The target is a HutD/Ves family protein from Caulobacteraceae.

Target sequence: MITTVLPASERTATPWKNGGGVTREVAVWPPGSGLDDFDWRVSMAEVREPGAFSLFPGVERCLTVIEGGLRLTFGGGRAVSLNARSEPSIFPGDRACHGLPVGGAVVDLNVMVRRGRFRSQVERLSNARWRPIGDVALLIALEPLSVIEETRSDHRTTLGVLDGLICAFAPAPPPPTLQVGGRALGVSISAL

Starting minibinder sequence: MRIPPLTFISPDGKKVDSAGPFARLRGSRERQKRELRRVLRIARARGYTLPPEQAELVRRILAE

Here is the predicted structure of the unmutated complex.
Amino acid sequence: MITTVLPASERTATPWKNGGGVTREVAVWPPGSGLDDFDWRVSMAEVREPGAFSLFPGVERCLTVIEGGLRLTFGGGRAVSLNARSEPSIFPGDRACHGLPVGGAVVDLNVMVRRGRFRSQVERLSNARWRPIGDVALLIALEPLSVIEETRSDHRTTLGVLDGLICAFAPAPPPPTLQVGGRALGVSISAL
Amino acid sequence: MRIPPLTFISPDGKKVDSAGPFARLRGSRERQKRELRRVLRIARARGYTLPPEQAELVRRILAE
Repeated sequence: MITTVLPASERTATPWKNGGGVTREVAVWPPGSGLDDFDWRVSMAEVREPGAFSLFPGVERCLTVIEGGLRLTFGGGRAVSLNARSEPSIFPGDRACHGLPVGGAVVDLNVMVRRGRFRSQVERLSNARWRPIGDVALLIALEPLSVIEETRSDHRTTLGVLDGLICAFAPAPPPPTLQVGGRALGVSISAL
Repeated sequence: MRIPPLTFISPDGKKVDSAGPFARLRGSRERQKRELRRVLRIARARGYTLPPEQAELVRRILAE
């Protein structure tokens, strides 16, 4: 297993054209890919104003609220209200979706994958043993915490708030269980 | 075929460790080679490189 810390302080902020928010890329595959040629992409958004989400052809999107409340409205009038305790919301990235911040600015995590080529899963973790089920795993710390590889307790990684830890797995052995010493989001991405 | 995790180097010299799904990519050897070539093309176009020993390993894998 190879791990890399993705410090929150190193992320480049991309303000939205309408001024209603900011996006920060957390990780992307392939390296150097952009919005038109990624296989999967993990980003954080700060949503300050109501607005339509950008459309991404052939993308499945998983949105998880980290802070605040966000009301999503889809075509046909269906709506869902999300907050920092809600389950991740999965929806087509190529269908109309409008986001409304409720009671202040929202911070959310977005995982985007190419439909039919990749699958993603996002889990909320709290002082948990986590066994990643994908080919790539990404932890996002929601508070300062430590991550320990269960079979190698001398391999301890400390993460600050919103720091990421990306893990890439060799063909063998199977992914180790990670001891996550706080609140985090666990992202698993699998090739199909 | 077994493709180890790869560490790319960004244009500004940072190590970007993301092996993607290569280590676990299923399917034929030729499918795996096509995906590896595609990833390398995208990365190279943006100035990403591999360390010399990984570049040699990849070259050998694609030649087989």

All structures and binding effects described here are computational predictions, not measurements.

## Variant 1: Val16His

Following Val16His, the target is predicted to be bound about as well as by the starting design, which serves as the reference until a variant improves on it. Neither side chain makes a steady target contact from this binder loop position.

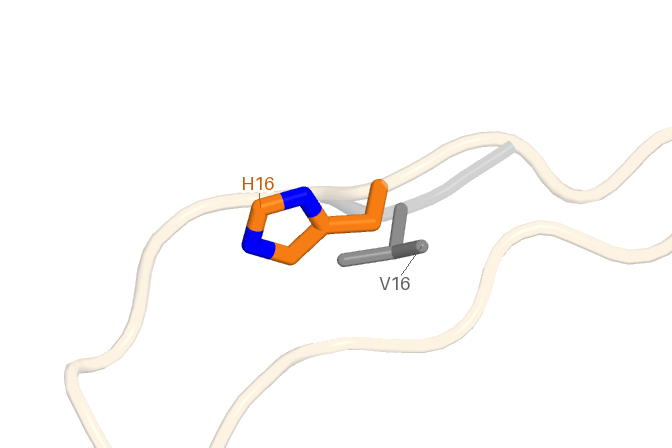
Val16His, with the old side chain gray and the new one orange; target residues, blue in close-ups, are too distant to appear here. These views use one predicted model apiece and draw its polar contacts as dashes; the text follows the consensus of the predictions, so the two can differ.

## Variant 2: Gly20Trp

With Gly20Trp, predicted binding holds steady versus the reference. The loop glycine only grazes the target, whereas tryptophan lies against target Trp29, Phe118, Asp135, Val136, Ser190 and Ala191. Binder Pro21, however, loses target Trp29, Phe118 and Ala191, so the indole may largely replace existing packing. The mutation is set aside.

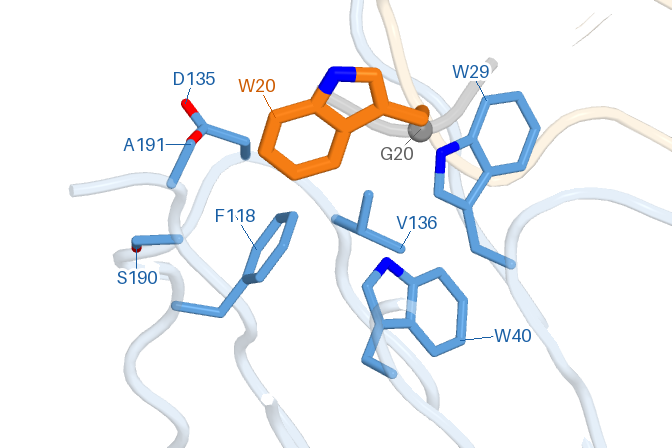
Gly20Trp among target Trp29, Phe118, Asp135, Val136 and Ala191.

## Variant 3: Arg46Lys

Arg46Lys has no appreciable effect on computed binding and is not kept. From the binder helix, arginine touches target Gly32 and hydrogen bonds to its backbone. Lysine, also long and positive, keeps the contact without the bond, which suggests that the bond is dispensable.

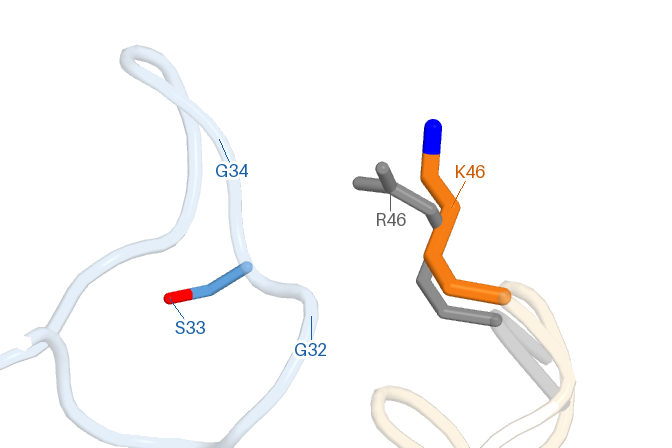
Arg46Lys beside target Gly32, Ser33 and Gly34.

## Variant 4: Arg38Tyr, Ala43Gln, Arg46Leu

Compared with the reference, Arg38Tyr, Ala43Gln and Arg46Leu together are predicted to reduce affinity greatly. In the reference helix, Arg38 forms a salt bridge with target Asp39, Ala43 brushes target Pro31, and Arg46 bonds to target Gly32. The variant lacks both positive charges and cannot be placed reliably on the target; the share of each mutation is unknown.

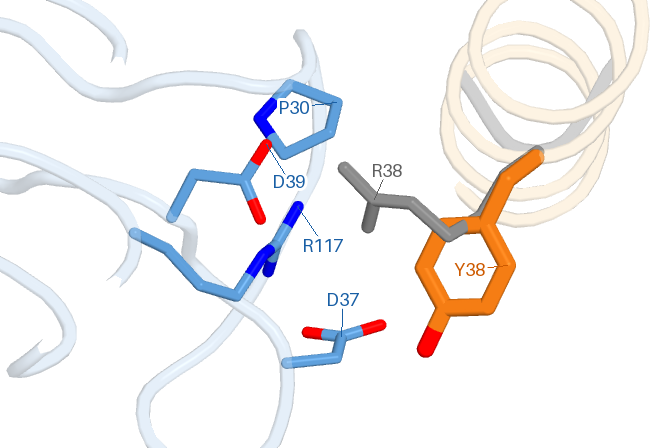
Arg38Tyr overlaid on the reference pose, near target Pro30, Asp37, Asp39 and Arg117.

## Variant 5: Tyr48Met

For this binder, Tyr48Met hinders predicted binding. Both side chains reach from a binder loop to target Pro31 and Gly32, and binder Arg46 gains contact with target Ser33. The contacts do not explain the decline, although flexible methionine may cover this target loop less well than tyrosine's phenol group.

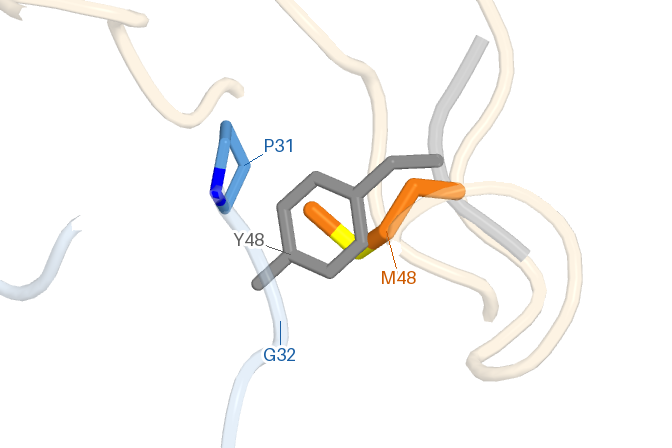
Tyr48Met next to target Pro31 and Gly32.

## Variant 6: Arg46Thr

In modelled binding, the Arg46Thr variant falls far below the reference. The helix arginine reaches target Gly32, but with threonine no dependable complex emerges. Since lysine is tolerated, the position probably needs length, positive charge or both; β-branched threonine is also a poor helix former.

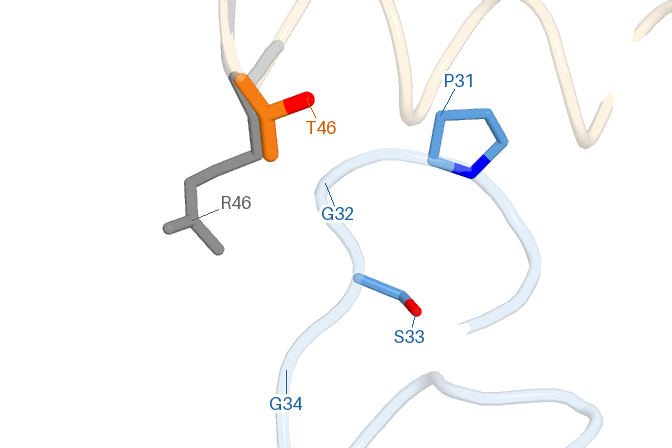
Arg46Thr overlaid on the reference pose, by target Pro31, Gly32, Ser33 and Gly34.

## Variant 7: Ala23Lys, Leu25Phe, Glu35Gly

Following Ala23Lys, Leu25Phe and Glu35Gly, the target is expected to be bound far more weakly than by the reference. Beforehand, binder loop residue Ala23 rests on target Ala170 and Pro171, and binder Leu25 skims target Ala191. Binder Glu35 pairs with target Arg117, close to the like charge of target Asp39. The variant's placement is uncertain. Crowding in the loop or a helix loosened by glycine could each contribute.

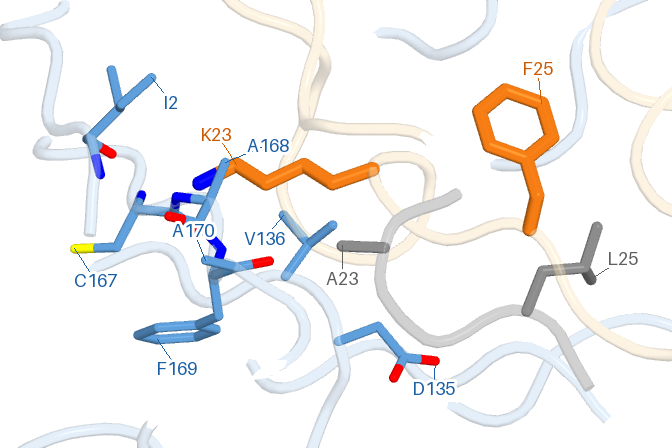
Ala23Lys and Leu25Phe overlaid on the reference pose, near target Asp135, Val136, Phe169 and Ala170.

## Variant 8: Val16His, Asp17Pro, Ser18Val

With Val16His, Asp17Pro and Ser18Val, predicted binding improves over the reference. In the binder loop, position 16 now meets target Trp29 and Pro31 and hydrogen bonds to the backbone of target Val28. Binder Pro17 bonds through its backbone to target Thr4, the aspartate's former partner, and touches target Leu6. Binder Val18 keeps serine's contact with target Trp29 and adds target Trp40 and Ile166, while binder Pro21 loses target Phe118 and Ala191.

Better nonpolar coverage of the target strands is a plausible cause. Val16His alone is neutral and the others are not tested singly, so no one mutation earns the credit. This variant becomes the reference.

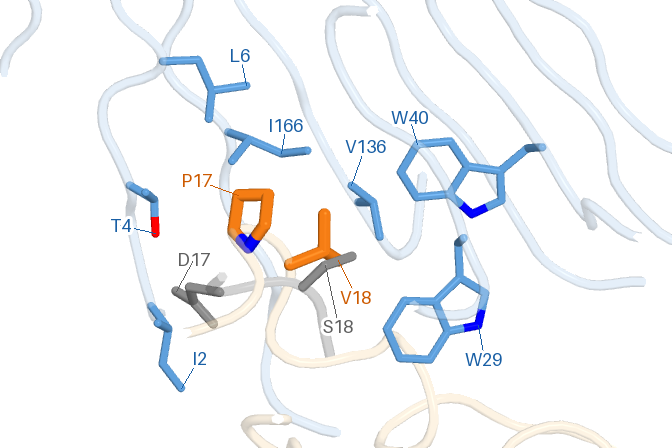
Asp17Pro and Ser18Val with target Thr4, Leu6, Trp29, Trp40 and Ile166.

## Variant 9: Gly20Trp

Gly20Trp, made in the new reference, greatly improves predicted binding. Glycine has only glancing contact with target Trp29 and Ala168, whereas the indole settles among target Trp29, Trp40, Phe118, Asp135, Val136, Ile189 and Ala191. This mostly hydrophobic patch of strands suits a large aromatic group. Binder Pro21 shifts from target Trp29 to Asp135.

The indole does not engage target Trp40 or Ile189 in variant 2, so the mutations at binder positions 16 to 18 may let it sit deeper. This variant becomes the reference.

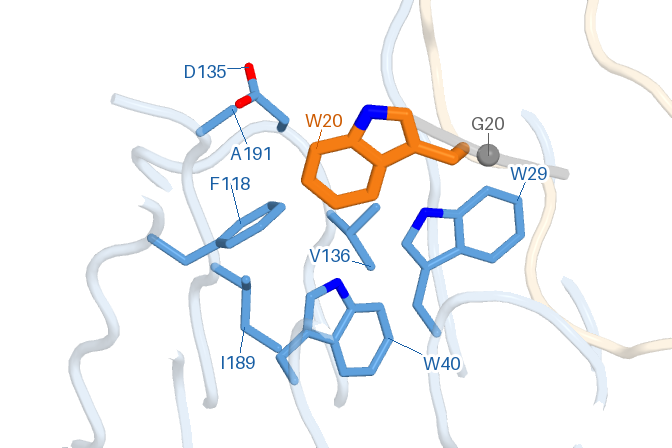
Gly20Trp among target Trp29, Trp40, Phe118, Val136 and Ile189.

## Variant 10: Pro5Asn

Compared with the reference, Pro5Asn is predicted to reduce affinity sharply. Both loop residues touch target Ile2, but binder Phe8 loses target Trp29, and binder His16 loses its bond and packing with target Val28. Proline's rigidity may help to position these other residues.

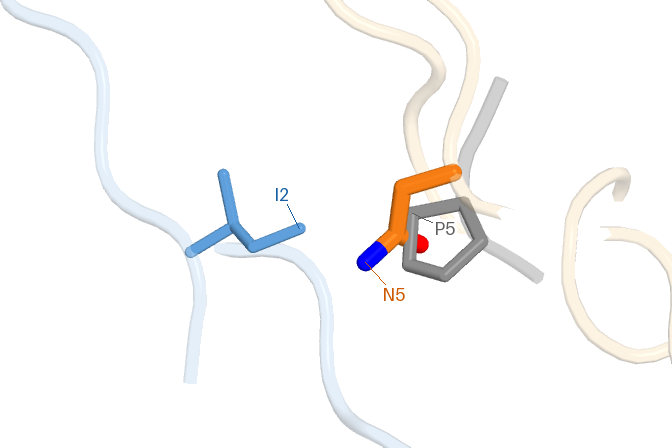
Pro5Asn beside target Ile2.

## Variant 11: Phe8Met, Arg24Ala, Arg46Gln

For this binder, Phe8Met, Arg24Ala and Arg46Gln together severely hinder computed binding. In the reference, binder Phe8 covers target Trp29 and Pro31. Binder Arg24 forms a salt bridge with target Asp135 and lies along target Phe169 to Pro171, bonding to the Ala170 backbone. Binder Arg46 engages target Gly32 and pairs with target Asp37. The variant has no reliable bound arrangement, possibly from the combined loss of aromatic packing and charge pairing.

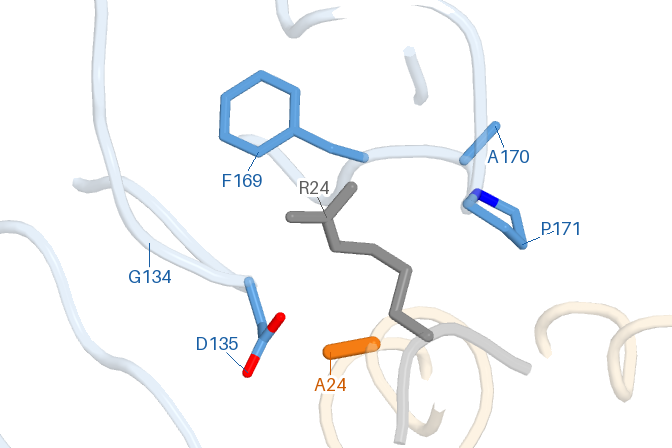
Arg24Ala overlaid on the reference pose, near target Asp135, Phe169, Ala170 and Pro171.

## Variant 12: Ala19Met

The Ala19Met variant substantially underperforms the reference in predicted binding. The loop alanine scarcely reaches target Ala168, while methionine contacts target Trp29, Trp40, Val136 and Ile166. Binder Val18 and Trp20 both lose target Trp40, and binder Pro17 loses target Leu6. Methionine appears to compete for a patch that its neighbours already fill.

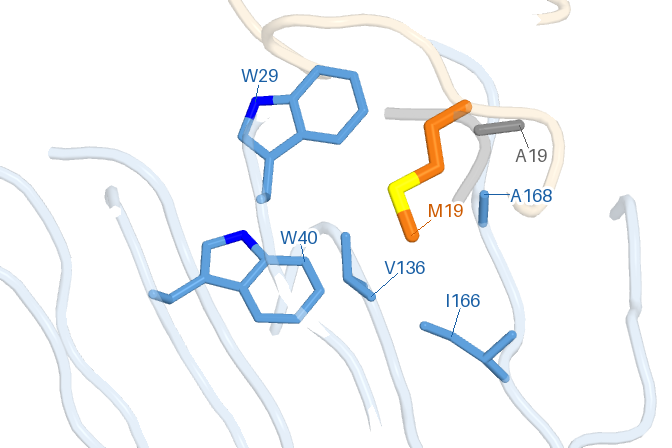
Ala19Met with target Trp29, Trp40, Val136, Ile166 and Ala168.

## Variant 13: Pro21Arg, Arg31Phe, Val39Ile

Following Pro21Arg, Arg31Phe and Val39Ile, the target is predicted to be bound much less well than by the reference. Binder loop position 21 moves from target Asp135 to Ala168 and Phe169, bonding to the latter's backbone. In the binder helix, Phe31 lacks arginine's hydrogen bond to target Leu192, while Ile39 retains target Trp29 and Pro30. Binder Trp20 loses target Trp40 and Phe118, which may matter, though no mutation is isolated.

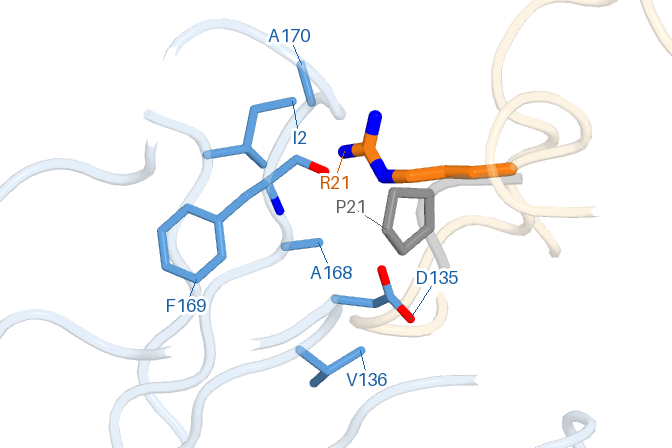
Pro21Arg near target Asp135, Ala168, Phe169 and Ala170.

## Variant 14: Pro21Asn, Arg38Leu, Ile42Lys

With Pro21Asn, Arg38Leu and Ile42Lys, modelled binding deteriorates steeply versus the reference. Binder position 21 trades target Asp135 for Pro171 and a bond to the Phe169 backbone. In the binder helix, Leu38 gives up the salt bridge to target Asp39. Binder Lys42 takes it over and bonds to the backbone of target Asp37, keeping isoleucine's contact with target Pro30 but not Ser33. The new polar contacts apparently cannot offset the combined losses.

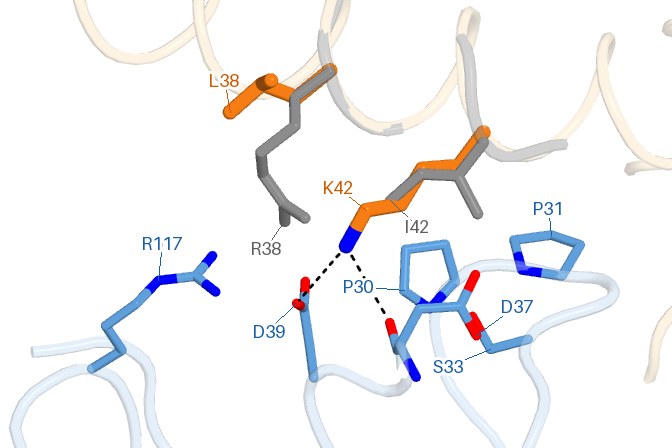
Ile42Lys and Arg38Leu with target Pro30, Ser33, Asp37 and Asp39.

## Variant 15: Pro17Tyr

Pro17Tyr greatly weakens predicted binding. Proline sits against target Thr4 and Leu6, whereas tyrosine turns to target Ala27, Val28 and Pro31. Binder His16 loses target Val28 and Trp29, suggesting that the bulky ring displaces it and rearranges the loop.

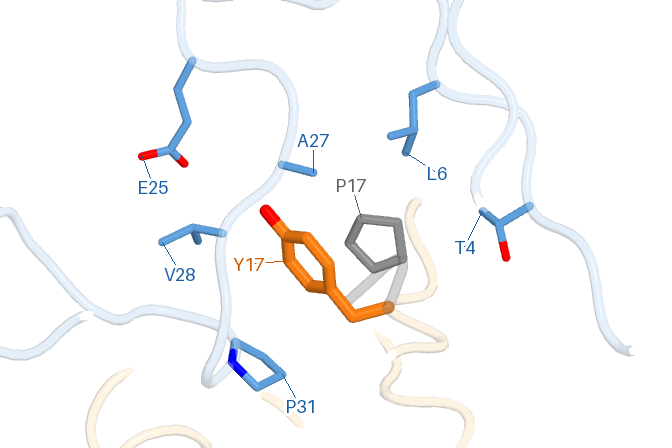
Pro17Tyr with target Thr4, Leu6, Ala27, Val28 and Pro31.

## Variant 16: Tyr48Phe

Compared with the reference, Tyr48Phe is predicted to reduce affinity by a wide margin. Both rings contact target Pro31 and Gly32, yet binder Phe8 loses target Trp29 and binder His16 loses target Val28. Methionine also fares worse here, which points to a role for the hydroxyl, although the contacts do not reveal it.

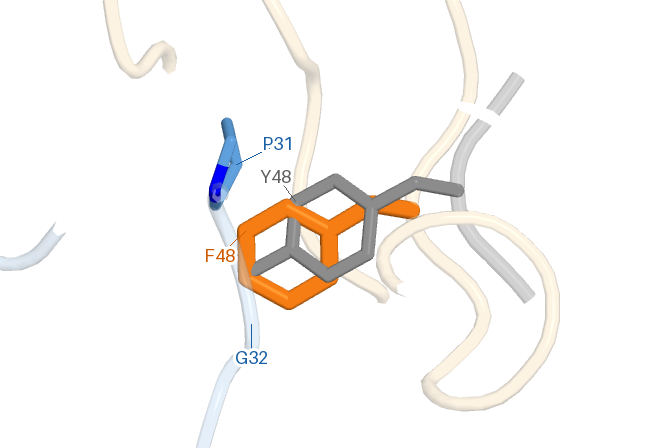
Tyr48Phe next to target Pro31 and Gly32.

## Variant 17: Arg2Lys

For this binder, Arg2Lys is neutral in the binding prediction and is not kept. The loop arginine touches target Pro171, while lysine finds no lasting partner, so this contact probably contributes little.

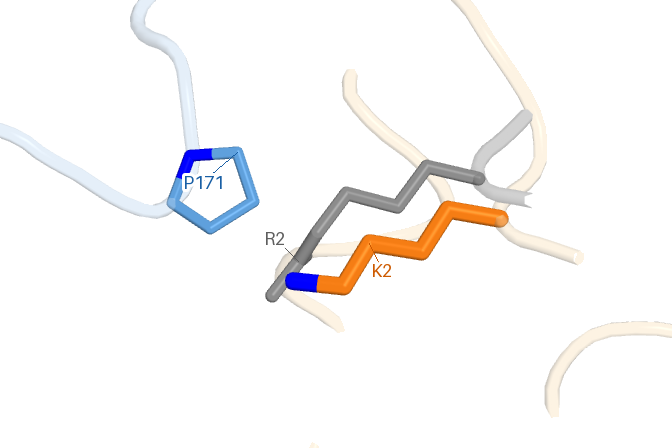
Arg2Lys near target Pro171.

## Variant 18: Pro5Arg, Arg31Lys, Arg38Gly

The variant with Pro5Arg, Arg31Lys and Arg38Gly falls far short of the reference in computed binding. The original residues contact target Ile2, Leu192 and Asp39, respectively, and the new complex is too uncertain to interpret. Losing the proline, which is costly in variant 10, may contribute, as may replacing a salt-bridging helix residue with glycine.

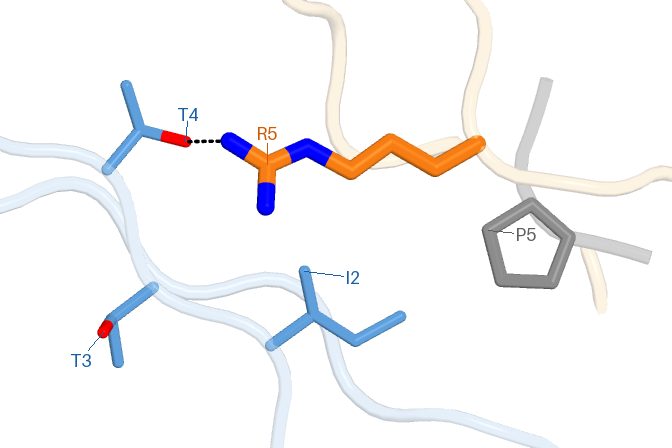
Pro5Arg overlaid on the reference pose, by target Ile2, Thr3 and Thr4.

## What the target wants from a binder

The best design is variant 9, which carries Val16His, Asp17Pro, Ser18Val and Gly20Trp. Its interface is modelled with confidence, and it is predicted to bind far better than the starting design.

Final sequence: MRIPPLTFISPDGKKHPVAWPFARLRGSRERQKRELRRVLRIARARGYTLPPEQAELVRRILAE

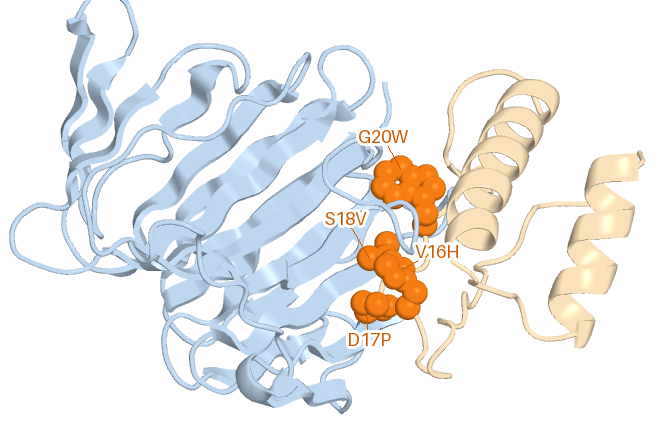
The final complex, with the target pale blue, the binder pale orange and side chains that differ from the start as orange spheres.

The predictions favor a binder loop that fills the hydrophobic patch around target Trp29, Trp40, Phe118, Ile166 and Ile189. A large aromatic residue, Trp20, pays off when accompanied by hydrogen-bonding His16, rigid Pro17 and compact, nonpolar Val18. Binder position 19 is best left small.

Around this core, they favor keeping binder Pro5, Tyr48 against target Pro31 and Gly32, and a long, positive side chain at position 46. Binder Arg24 and Arg38 complement target Asp135 and Asp39, while binder Phe8, Val39 and Ile42 give nonpolar cover around target Trp29 and Pro30. These five, like binder Pro21 and Arg31, are changed only in combinations, so their individual importance is uncertain.

The predictions disfavor bulk at binder positions 17 and 19, threonine at 46, and even conservative replacement of Tyr48. An added contact tends to offer little when it costs a neighbouring residue its own.